The target is a polymerase beta nucleotidyltransferase domain-containing protein from bacteria.

Target sequence: MSVPFSREHADIIKTILVRYPYSFFAFGSRVKGIHKTFSDLDLCYKEKIPDSVIATLLDDFEQSDLPFKVDIVAWQRCTPEFQQQIKNDLIPVETLWR

Starting antibody Fv, with each chain numbered sequentially: VH: QVQLVQSGAEVKKPGASVKVSCKASGYTFTDYYMQWVRQAPGQGLEWMGEIYPESGNTEYTENFKDRVTMTRDTSTSTVYMELSSLRSEDTAVYYCARLDIGPFSLSYFGVWGQGTLVTVSS VL: DIQMTQSPSSLSASVGDRVTITCGASENIFFLLNWYQQKPGKAPKLLIYGADNLEDGVPSRFSGSGSGTDFTLTISSLQPEDFATYYCQNTFAFIYTFGQGTKVEIK

In silico complex, binder last:
Amino acid sequence: MSVPFSREHADIIKTILVRYPYSFFAFGSRVKGIHKTFSDLDLCYKEKIPDSVIATLLDDFEQSDLPFKVDIVAWQRCTPEFQQQIKNDLIPVETLWR
Amino acid sequence: QVQLVQSGAEVKKPGASVKVSCKASGYTFTDYYMQWVRQAPGQGLEWMGEIYPESGNTEYTENFKDRVTMTRDTSTSTVYMELSSLRSEDTAVYYCARLDIGPFSLSYFGVWGQGTLVTVSS
Amino acid sequence: DIQMTQSPSSLSASVGDRVTITCGASENIFFLLNWYQQKPGKAPKLLIYGADNLEDGVPSRFSGSGSGTDFTLTISSLQPEDFATYYCQNTFAFIYTFGQGTKVEIK
Repeated sequence: MSVPFSREHADIIKTILVRYPYSFFAFGSRVKGIHKTFSDLDLCYKEKIPDSVIATLLDDFEQSDLPFKVDIVAWQRCTPEFQQQIKNDLIPVETLWR
Repeated sequence: QVQLVQSGAEVKKPGASVKVSCKASGYTFTDYYMQWVRQAPGQGLEWMGEIYPESGNTEYTENFKDRVTMTRDTSTSTVYMELSSLRSEDTAVYYCARLDIGPFSLSYFGVWGQGTLVTVSS
Repeated sequence: DIQMTQSPSSLSASVGDRVTITCGASENIFFLLNWYQQKPGKAPKLLIYGADNLEDGVPSRFSGSGSGTDFTLTISSLQPEDFATYYCQNTFAFIYTFGQGTKVEIK
């Protein structure tokens, strides 16, 4: 797997996520190793997280210095077709900078 | 103290159904996925599927999807696993286990029930 | 689906021996592999999560390594209480498949 983030971008993502006591799983191009430098970061969560918390987290990413967007979806709200599409990509987001 | 307590051993005939319960205590029941795992005598562990108690949503493996039903009762903090059309090869210990997500968002089965022996004999 | 294959299926060893158990995944699962210990009549107990993280309360003689498709559990100096069956488990893709187990017996 190629390096999915610069150290600077990884540090921003870590700093934001540490404020939230929840677990996020990456999928999409950055997990597949086919991403571009500015490809979106796609995140999924499996546990229950209040929508207001997700909205706050998305705003934190939007206000950050990241040059790409962060998308967040709830596993339990995905259609079965979308679940099937992404499930073979899902890894803890921390795996991407370990 | 987090604890999963399962219902007692069962003896069934082929073609019958069995419903095993798993009562949770010591934590917020609806916050954690619950797993079911079986183990035939002298054999390994076989993951059967899971239920999310908050929603009741389930996922079953292909081997079991046609015969297993998982449900829950949030008022008693209990999950149930029902296996139908029992065969002799369904003789096994059935475990419930809680899915924990720990450091670095790593998942594992951190809390297990004591197991329930189901014997299917003609 | 993801298949997990352990080797060996069983082994005999003496107290003090170094024991190595391997687990192979049918596809890349990154570091998303756990190890469990099970003694007769008991539920499995977590030893190692995420390939190499030792669970609290597990003796330091247990260690895990590997990534991708090839993983190893090592017991550096086998103790009497370590005679048990060991299972690896995938967690990649929210699929929780176990290996078939490795029984560690007294020689």

All structures and outcomes described here are computed predictions, not laboratory measurements.

## Design 1: heavy S105L

With heavy S105L, predicted affinity is far lower than for the starting antibody. Ser105 in CDR-H3 hydrogen-bonds to target Ser23 and Glu94 and rests against target Pro92. Leucine has no hydroxyl to offer these polar partners and needs more room, which may explain the loss, although the variant cannot be placed reliably on the target.

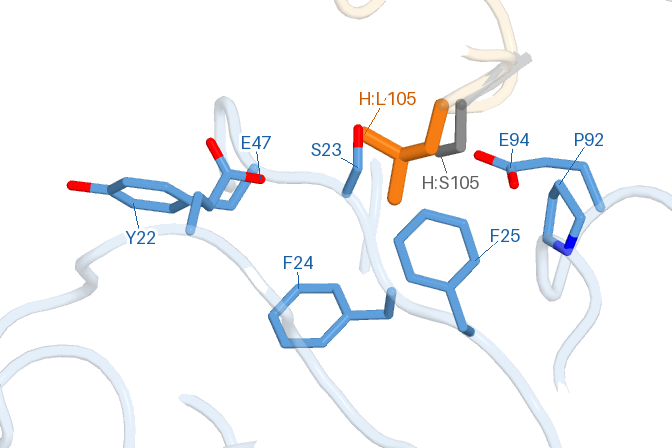
Heavy S105L is overlaid on the earlier pose near target Ser23, Pro92 and Glu94, with the old side chain gray, the new one orange and target residues blue. These views use one predicted model apiece and draw its polar contacts as dashes; the description keeps to bonds found in a majority of the models.

## Design 2: heavy Y52G

The heavy Y52G design is predicted to bind far more weakly. Tyr52 in CDR-H2 lies along target Lys48 and hydrogen-bonds to its backbone. Glycine removes both the ring and the hydroxyl, and may also loosen the loop. No dependable binding pose emerges.

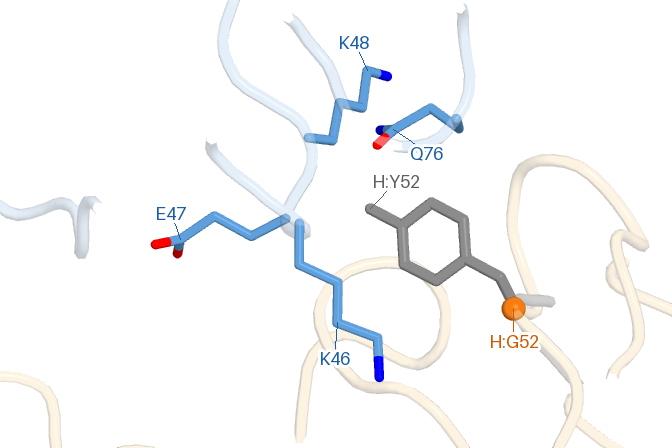
Heavy Y52G is superimposed on the earlier pose beside target Lys46, Glu47, Lys48 and Gln76.

## Design 3: heavy E50Y

Heavy E50Y lowers predicted affinity sharply, so the starting antibody remains the current lead. Glu50 in CDR-H2 forms a salt bridge with target Lys46. The variant's pose is uncertain, but a bulky, neutral tyrosine presumably leaves that lysine without its countercharge.

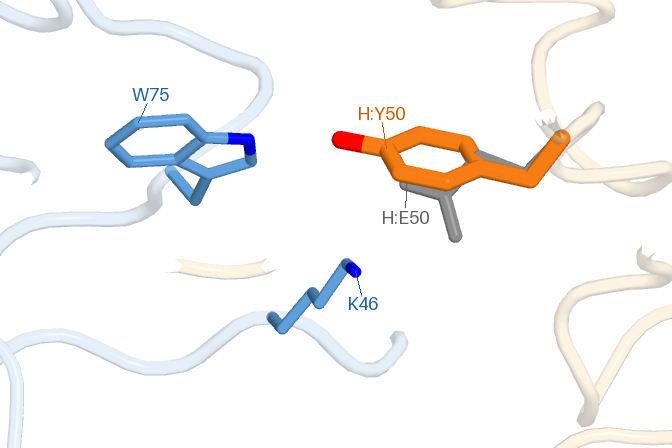
Heavy E50Y is laid onto the earlier pose next to target Lys46 and Trp75.

## Design 4: heavy Y108W

With heavy Y108W, the antibody is predicted to bind more tightly, and this design becomes the current lead. Neither tyrosine nor tryptophan at this CDR-H3 position keeps a steady contact with the target, but the pose shifts. Heavy Asp31 now meets target Lys48, and heavy Ile101 meets target Lys46 and Glu47. In exchange, heavy Tyr33 and Tyr52 lose their hydrogen bonds to the target backbone, and heavy Glu54 no longer lies against target Lys48. The benefit seems indirect, perhaps because the larger ring changes how the loop sits.

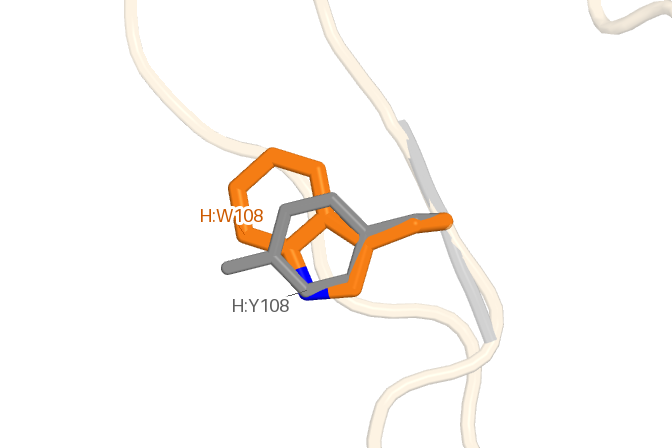
Heavy Y108W is shown with the old binder laid onto the new pose and no target residue near enough to draw.

## Design 5: heavy Y33V, light F30I

Pairing heavy Y33V with light F30I gives a much lower predicted affinity than the current lead's. In CDR-H1, Tyr33 rests on target Lys46 and Gln76, whereas valine only grazes Lys46. In CDR-L1, Phe30 covers target Ile91, Pro92 and Thr95, whereas isoleucine reaches only Ile91.

Other contacts rearrange: heavy Glu54 gains a salt bridge to target Lys48, for example, while heavy Ser105 loses its backbone hydrogen bond to target Ser23. Both branched side chains appear too short to stand in for a ring, but their separate costs are unknown.

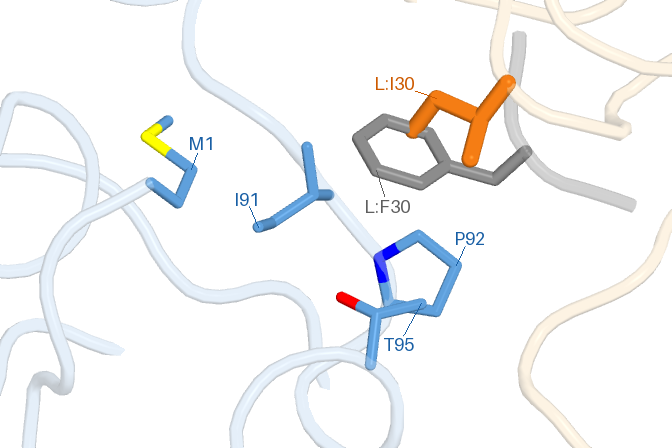
Light F30I is shown with target Met1, Ile91, Pro92 and Thr95.

## Design 6: heavy S105L, light F31L

Heavy S105L together with light F31L is predicted to bind much more weakly. In the current lead, heavy Ser105 hydrogen-bonds through its backbone to target Ser23, also bonds to Glu94 and the Phe24 backbone, and nestles against Phe25 and Pro92. Light Phe31 in CDR-L1 touches the same target proline. The variant has no trustworthy pose. Given design 1, S105L could account for the drop, leaving the effect of F31L open.

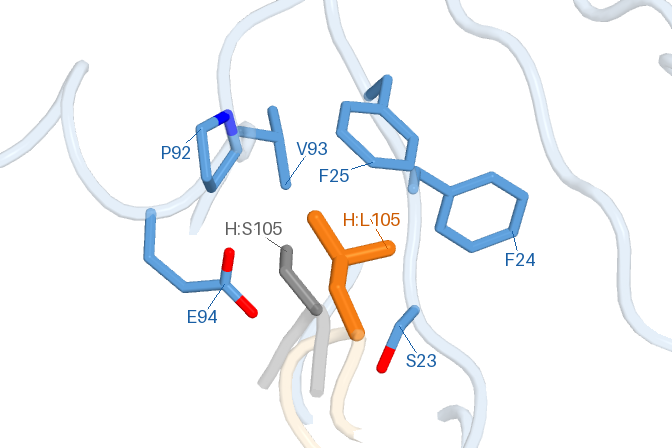
Heavy S105L appears among target Ser23, Phe24, Phe25, Pro92 and Glu94.

## Design 7: light F31Y

Light F31Y leaves predicted affinity about the same, and the current lead stands. Tyrosine sits on target Pro92 as phenylalanine does. Aromatic faces pair well with proline rings, and the added hydroxyl finds no partner on the target, so the ring is probably what counts.

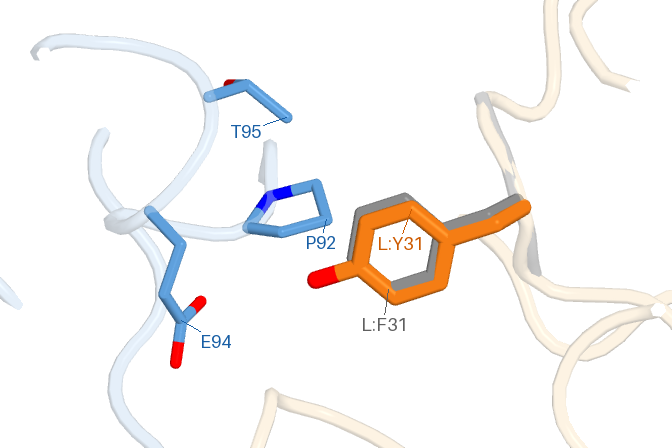
Light F31Y is shown beside target Pro92, Glu94 and Thr95.

## Design 8: heavy Y33H, I101F, S105L, light F94L

Combining heavy Y33H, I101F and S105L with light F94L makes predicted affinity far lower. All four positions touch the target in the current lead. Heavy Tyr33 and Ile101 both contact target Lys46, and light Phe94 in CDR-L3 lies against that lysine and the hydrophobic target residues Phe25, Trp75 and Leu90. The new contacts cannot be read because the pose is unreliable. Since S105L is damaging alone, this design says little about the other substitutions.

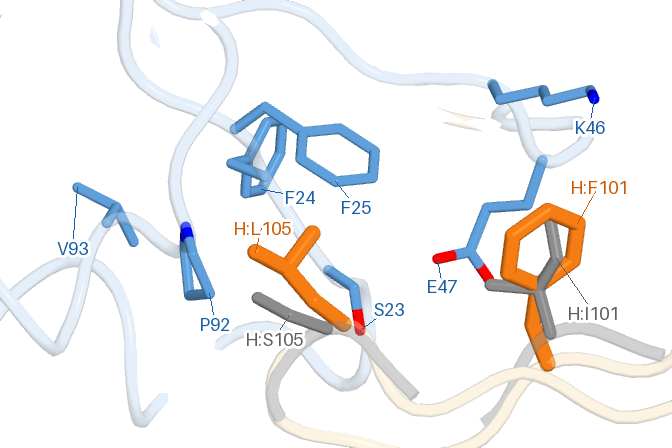
Heavy S105L and I101F are drawn with target residues including Ser23, Phe25, Lys46, Glu47 and Pro92.

## Design 9: heavy N57G, light A93G

The design carrying heavy N57G and light A93G is predicted to bind far more weakly. In the current lead, Asn57 in CDR-H2 hydrogen-bonds to the backbone of target Gln76, while Ala93 in CDR-L3 only brushes target Lys87. The variant yields no credible pose. Such modest contacts hardly explain so large a loss; the extra flexibility of glycine may contribute, but neither substitution is isolated.

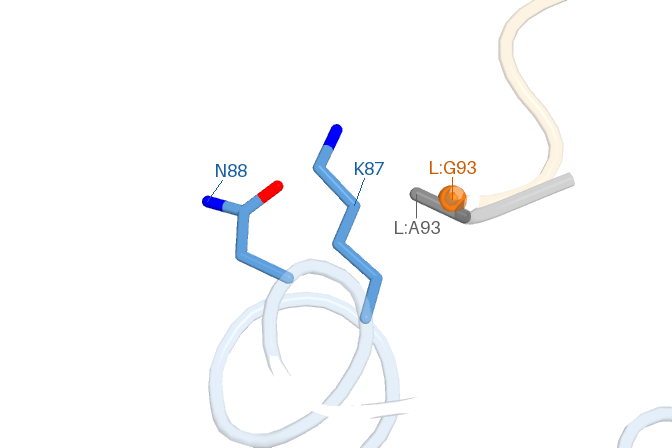
Light A93G is overlaid on the earlier pose near target Lys87 and Asn88.

## Design 10: heavy Y33W, N57G, P103T, light F31Y

With heavy Y33W, N57G and P103T plus light F31Y, predicted affinity is higher, and all four substitutions pass into the current lead. Heavy Trp33 keeps tyrosine's contacts with target Lys46 and Gln76, extends to Trp75 and hydrogen-bonds to the Lys46 backbone. Heavy Gly57 gives up the bond to target Gln76. Thr103 in CDR-H3 skims target Ser23 as proline does, and light Tyr31 stays on target Pro92.

The broad indole of Trp33 is a plausible source of the gain, though it is not tested alone. N57G is tolerated here, which suggests that the loss in design 9 involves A93G or depends on the surrounding sequence.

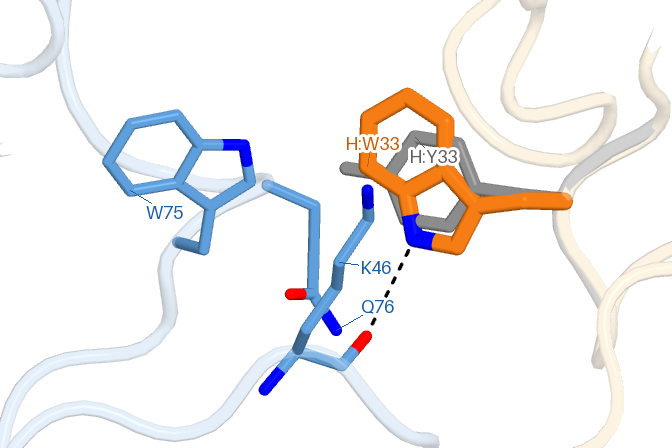
Heavy Y33W is shown with target Lys46, Trp75 and Gln76.

## Design 11: light I95D

After light I95D, predicted affinity is essentially unchanged, and the substitution is not kept. Ile95 in CDR-L3 makes only glancing contact with target Lys87. Aspartate could in principle pair with that lysine, but it forms no lasting contact. A nearby opposite charge does not guarantee a salt bridge.

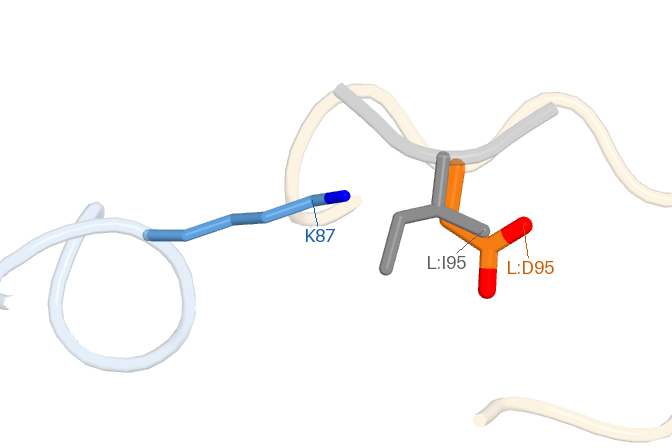
Light I95D is drawn near target Lys87.

## Design 12: heavy E50H

Heavy E50H is predicted to weaken binding greatly. It removes the carboxylate that pairs with target Lys46, and the complex cannot be modelled with confidence. Histidine is polar but mostly neutral, so this result and E50Y both point to a need for negative charge here.

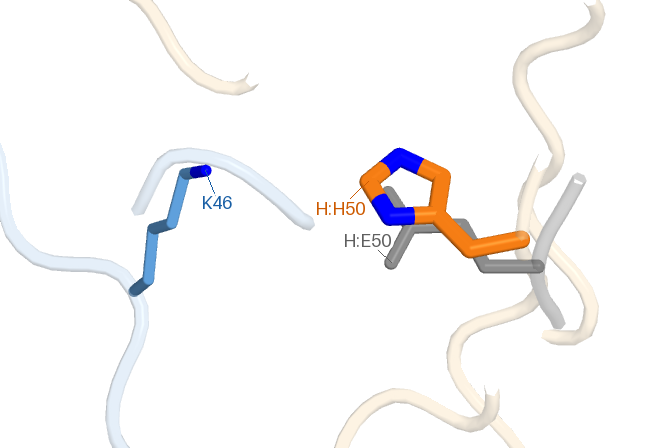
Heavy E50H is shown next to target Lys46.

## Design 13: heavy D31Y, I101Y

Heavy D31Y with I101Y is predicted to bind about as tightly as the current lead, which stays in place. Tyr31 in CDR-H1 leans on target Lys48 as aspartate does. Tyr101 in CDR-H3 keeps isoleucine's contact with target Glu47 but not the one with Lys46. The larger rings reach no new partners, although opposing effects could be cancelling.

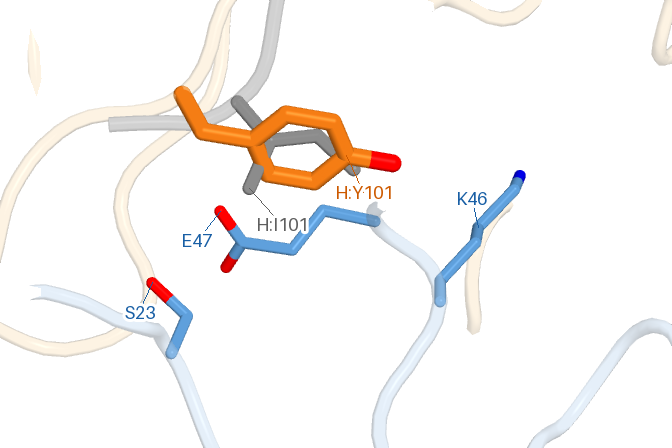
Heavy I101Y appears with target Ser23, Lys46 and Glu47.

## Design 14: heavy D31N, E50D, F104V, light Y96F

When heavy D31N, E50D and F104V join light Y96F, predicted affinity is far lower. Much of the interface survives: heavy Asn31 still touches target Lys48, heavy Asp50 keeps the salt bridge to target Lys46, and heavy Val104 stays against target Glu94. Heavy Glu59 even gains a salt bridge to target Lys46, and light Phe92 reaches target Leu90.

The clearest loss is in CDR-L3, where Tyr96 hydrogen-bonds to target Lys46 and phenylalanine scarcely reaches it. The missing hydroxyl and the shorter acid may hold the lysine less well, but the contacts do not fully explain the size of the drop.

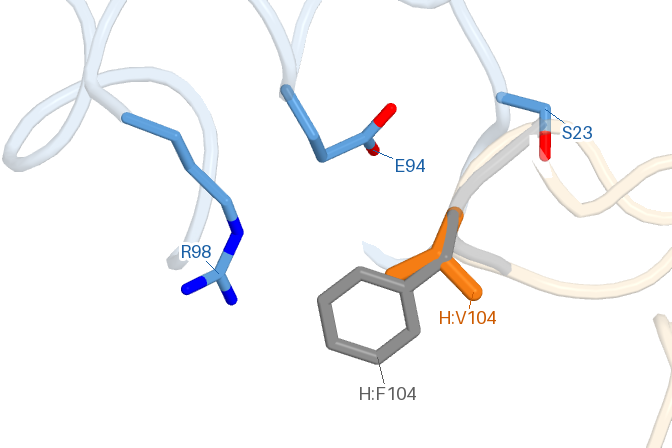
Heavy F104V is shown with target Ser23, Glu94 and Arg98.

## Design 15: heavy S105R

The heavy S105R design is predicted to bind much more weakly. Arginine might seem a natural partner for target Glu94, yet no reliable pose results. Its long, charged side chain probably cannot reproduce serine's short-range bonding, and it may suit the nonpolar surfaces of target Phe25 and Pro92 poorly.

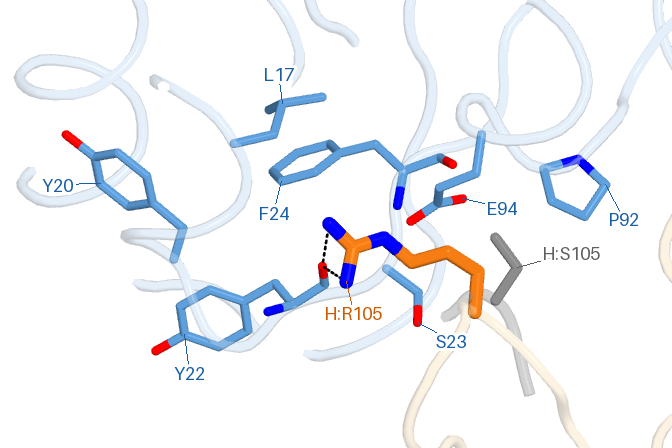
Heavy S105R is drawn among target residues including Tyr22, Ser23, Phe24, Pro92 and Glu94.

## Design 16: heavy T103Q, F104P

Heavy T103Q and F104P together raise predicted affinity, and both enter the current lead. Where Thr103 hardly reaches target Ser23, Gln103 hydrogen-bonds to the backbones of target Tyr20 and Tyr22, lies against Pro21 and Tyr22, and bonds to Ser23 through its own backbone. Heavy Pro104 retains phenylalanine's contact with target Glu94.

Glutamine's reach and amide group suit the exposed backbone of a loop, and proline may steady CDR-H3 in a helpful shape. The two arrive together, so the gain belongs to the pair.

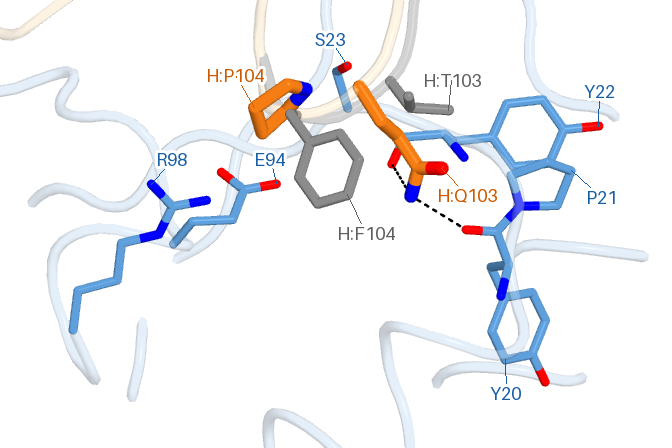
Heavy T103Q and F104P are shown with target Tyr20, Pro21, Tyr22, Ser23, Glu94 and Arg98.

## Design 17: heavy S105Y

With heavy S105Y, predicted affinity is lower, and serine stays. Tyrosine preserves the backbone hydrogen bonds with target Ser23 and Phe24 and spreads over those residues, Phe25, Pro92 and Glu94, but it loses the hydrogen bond to Glu94. Nearby, heavy Gly102 and Gln103 lose their bonds to target Ser23 and Tyr20, respectively, and heavy Ile101 leaves target Lys46. Gains elsewhere, including a salt bridge from heavy Asp31 to target Lys48, apparently do not compensate. A large residue can therefore fit here, but seemingly at a cost to the loop's hydrogen bonding.

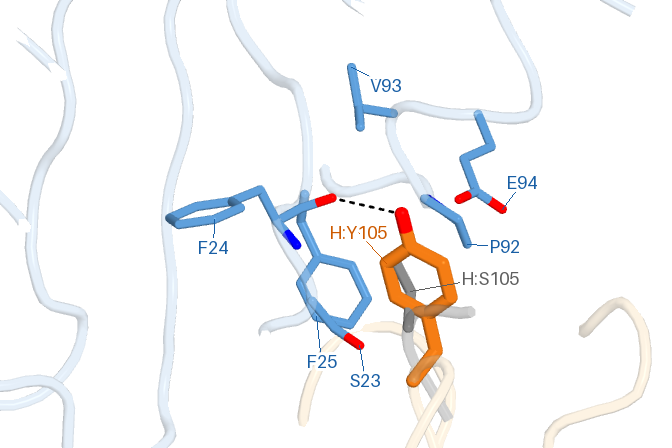
Heavy S105Y appears with target Ser23, Phe24, Phe25, Pro92 and Glu94.

## What the predictions favor

The best overall is design 16, which is predicted to bind far more tightly than the starting antibody and has a confidently modelled interface. It carries heavy Y33W, N57G, P103Q, F104P and Y108W, along with light F31Y.

Final sequence: VH: QVQLVQSGAEVKKPGASVKVSCKASGYTFTDYWMQWVRQAPGQGLEWMGEIYPESGGTEYTENFKDRVTMTRDTSTSTVYMELSSLRSEDTAVYYCARLDIGQPSLSWFGVWGQGTLVTVSS VL: DIQMTQSPSSLSASVGDRVTITCGASENIFYLLNWYQQKPGKAPKLLIYGADNLEDGVPSRFSGSGSGTDFTLTISSLQPEDFATYYCQNTFAFIYTFGQGTKVEIK

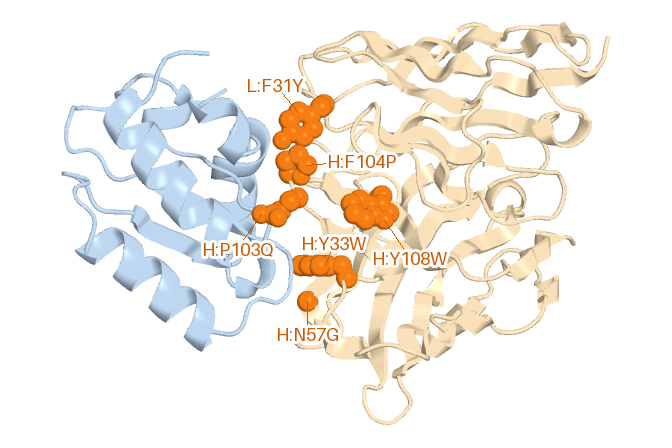
The whole final complex is shown with the target pale blue, the binder pale orange and side chains that differ from the start as orange spheres.

The predictions favor a binder that surrounds target Lys46 with a negative charge and aromatic rings. That means glutamate at heavy 50 for the salt bridge, tyrosine at light 96 for its hydroxyl, tryptophan at heavy 33, and phenylalanine at light 94, which also covers target Phe25, Trp75 and Leu90. Of these, only heavy 50 is tested by single substitutions.

Along target Tyr20 to Phe25, they favor a CDR-H3 that hydrogen-bonds to the backbone, with the small, polar serine at heavy 105 and the glutamine-proline pair at heavy 103 and 104. Tryptophan at heavy 108 appears to help indirectly. Rings are also worth keeping at heavy 52, which ends up against target Gln76, and at light 30 and 31, over target Ile91 and Pro92.

The substitutions to avoid are those that remove the charge at heavy 50, strip the side chain from heavy 52, or put leucine, arginine or tyrosine at heavy 105. Shrinking heavy 33 and light 30 together is also disfavored, and light A93G and bundles of seemingly conservative changes around target Lys46 deserve caution. Light 95 accepts aspartate, and heavy 31 and 101 jointly accept tyrosine, with little change in predicted affinity, so these positions appear to leave room for variation.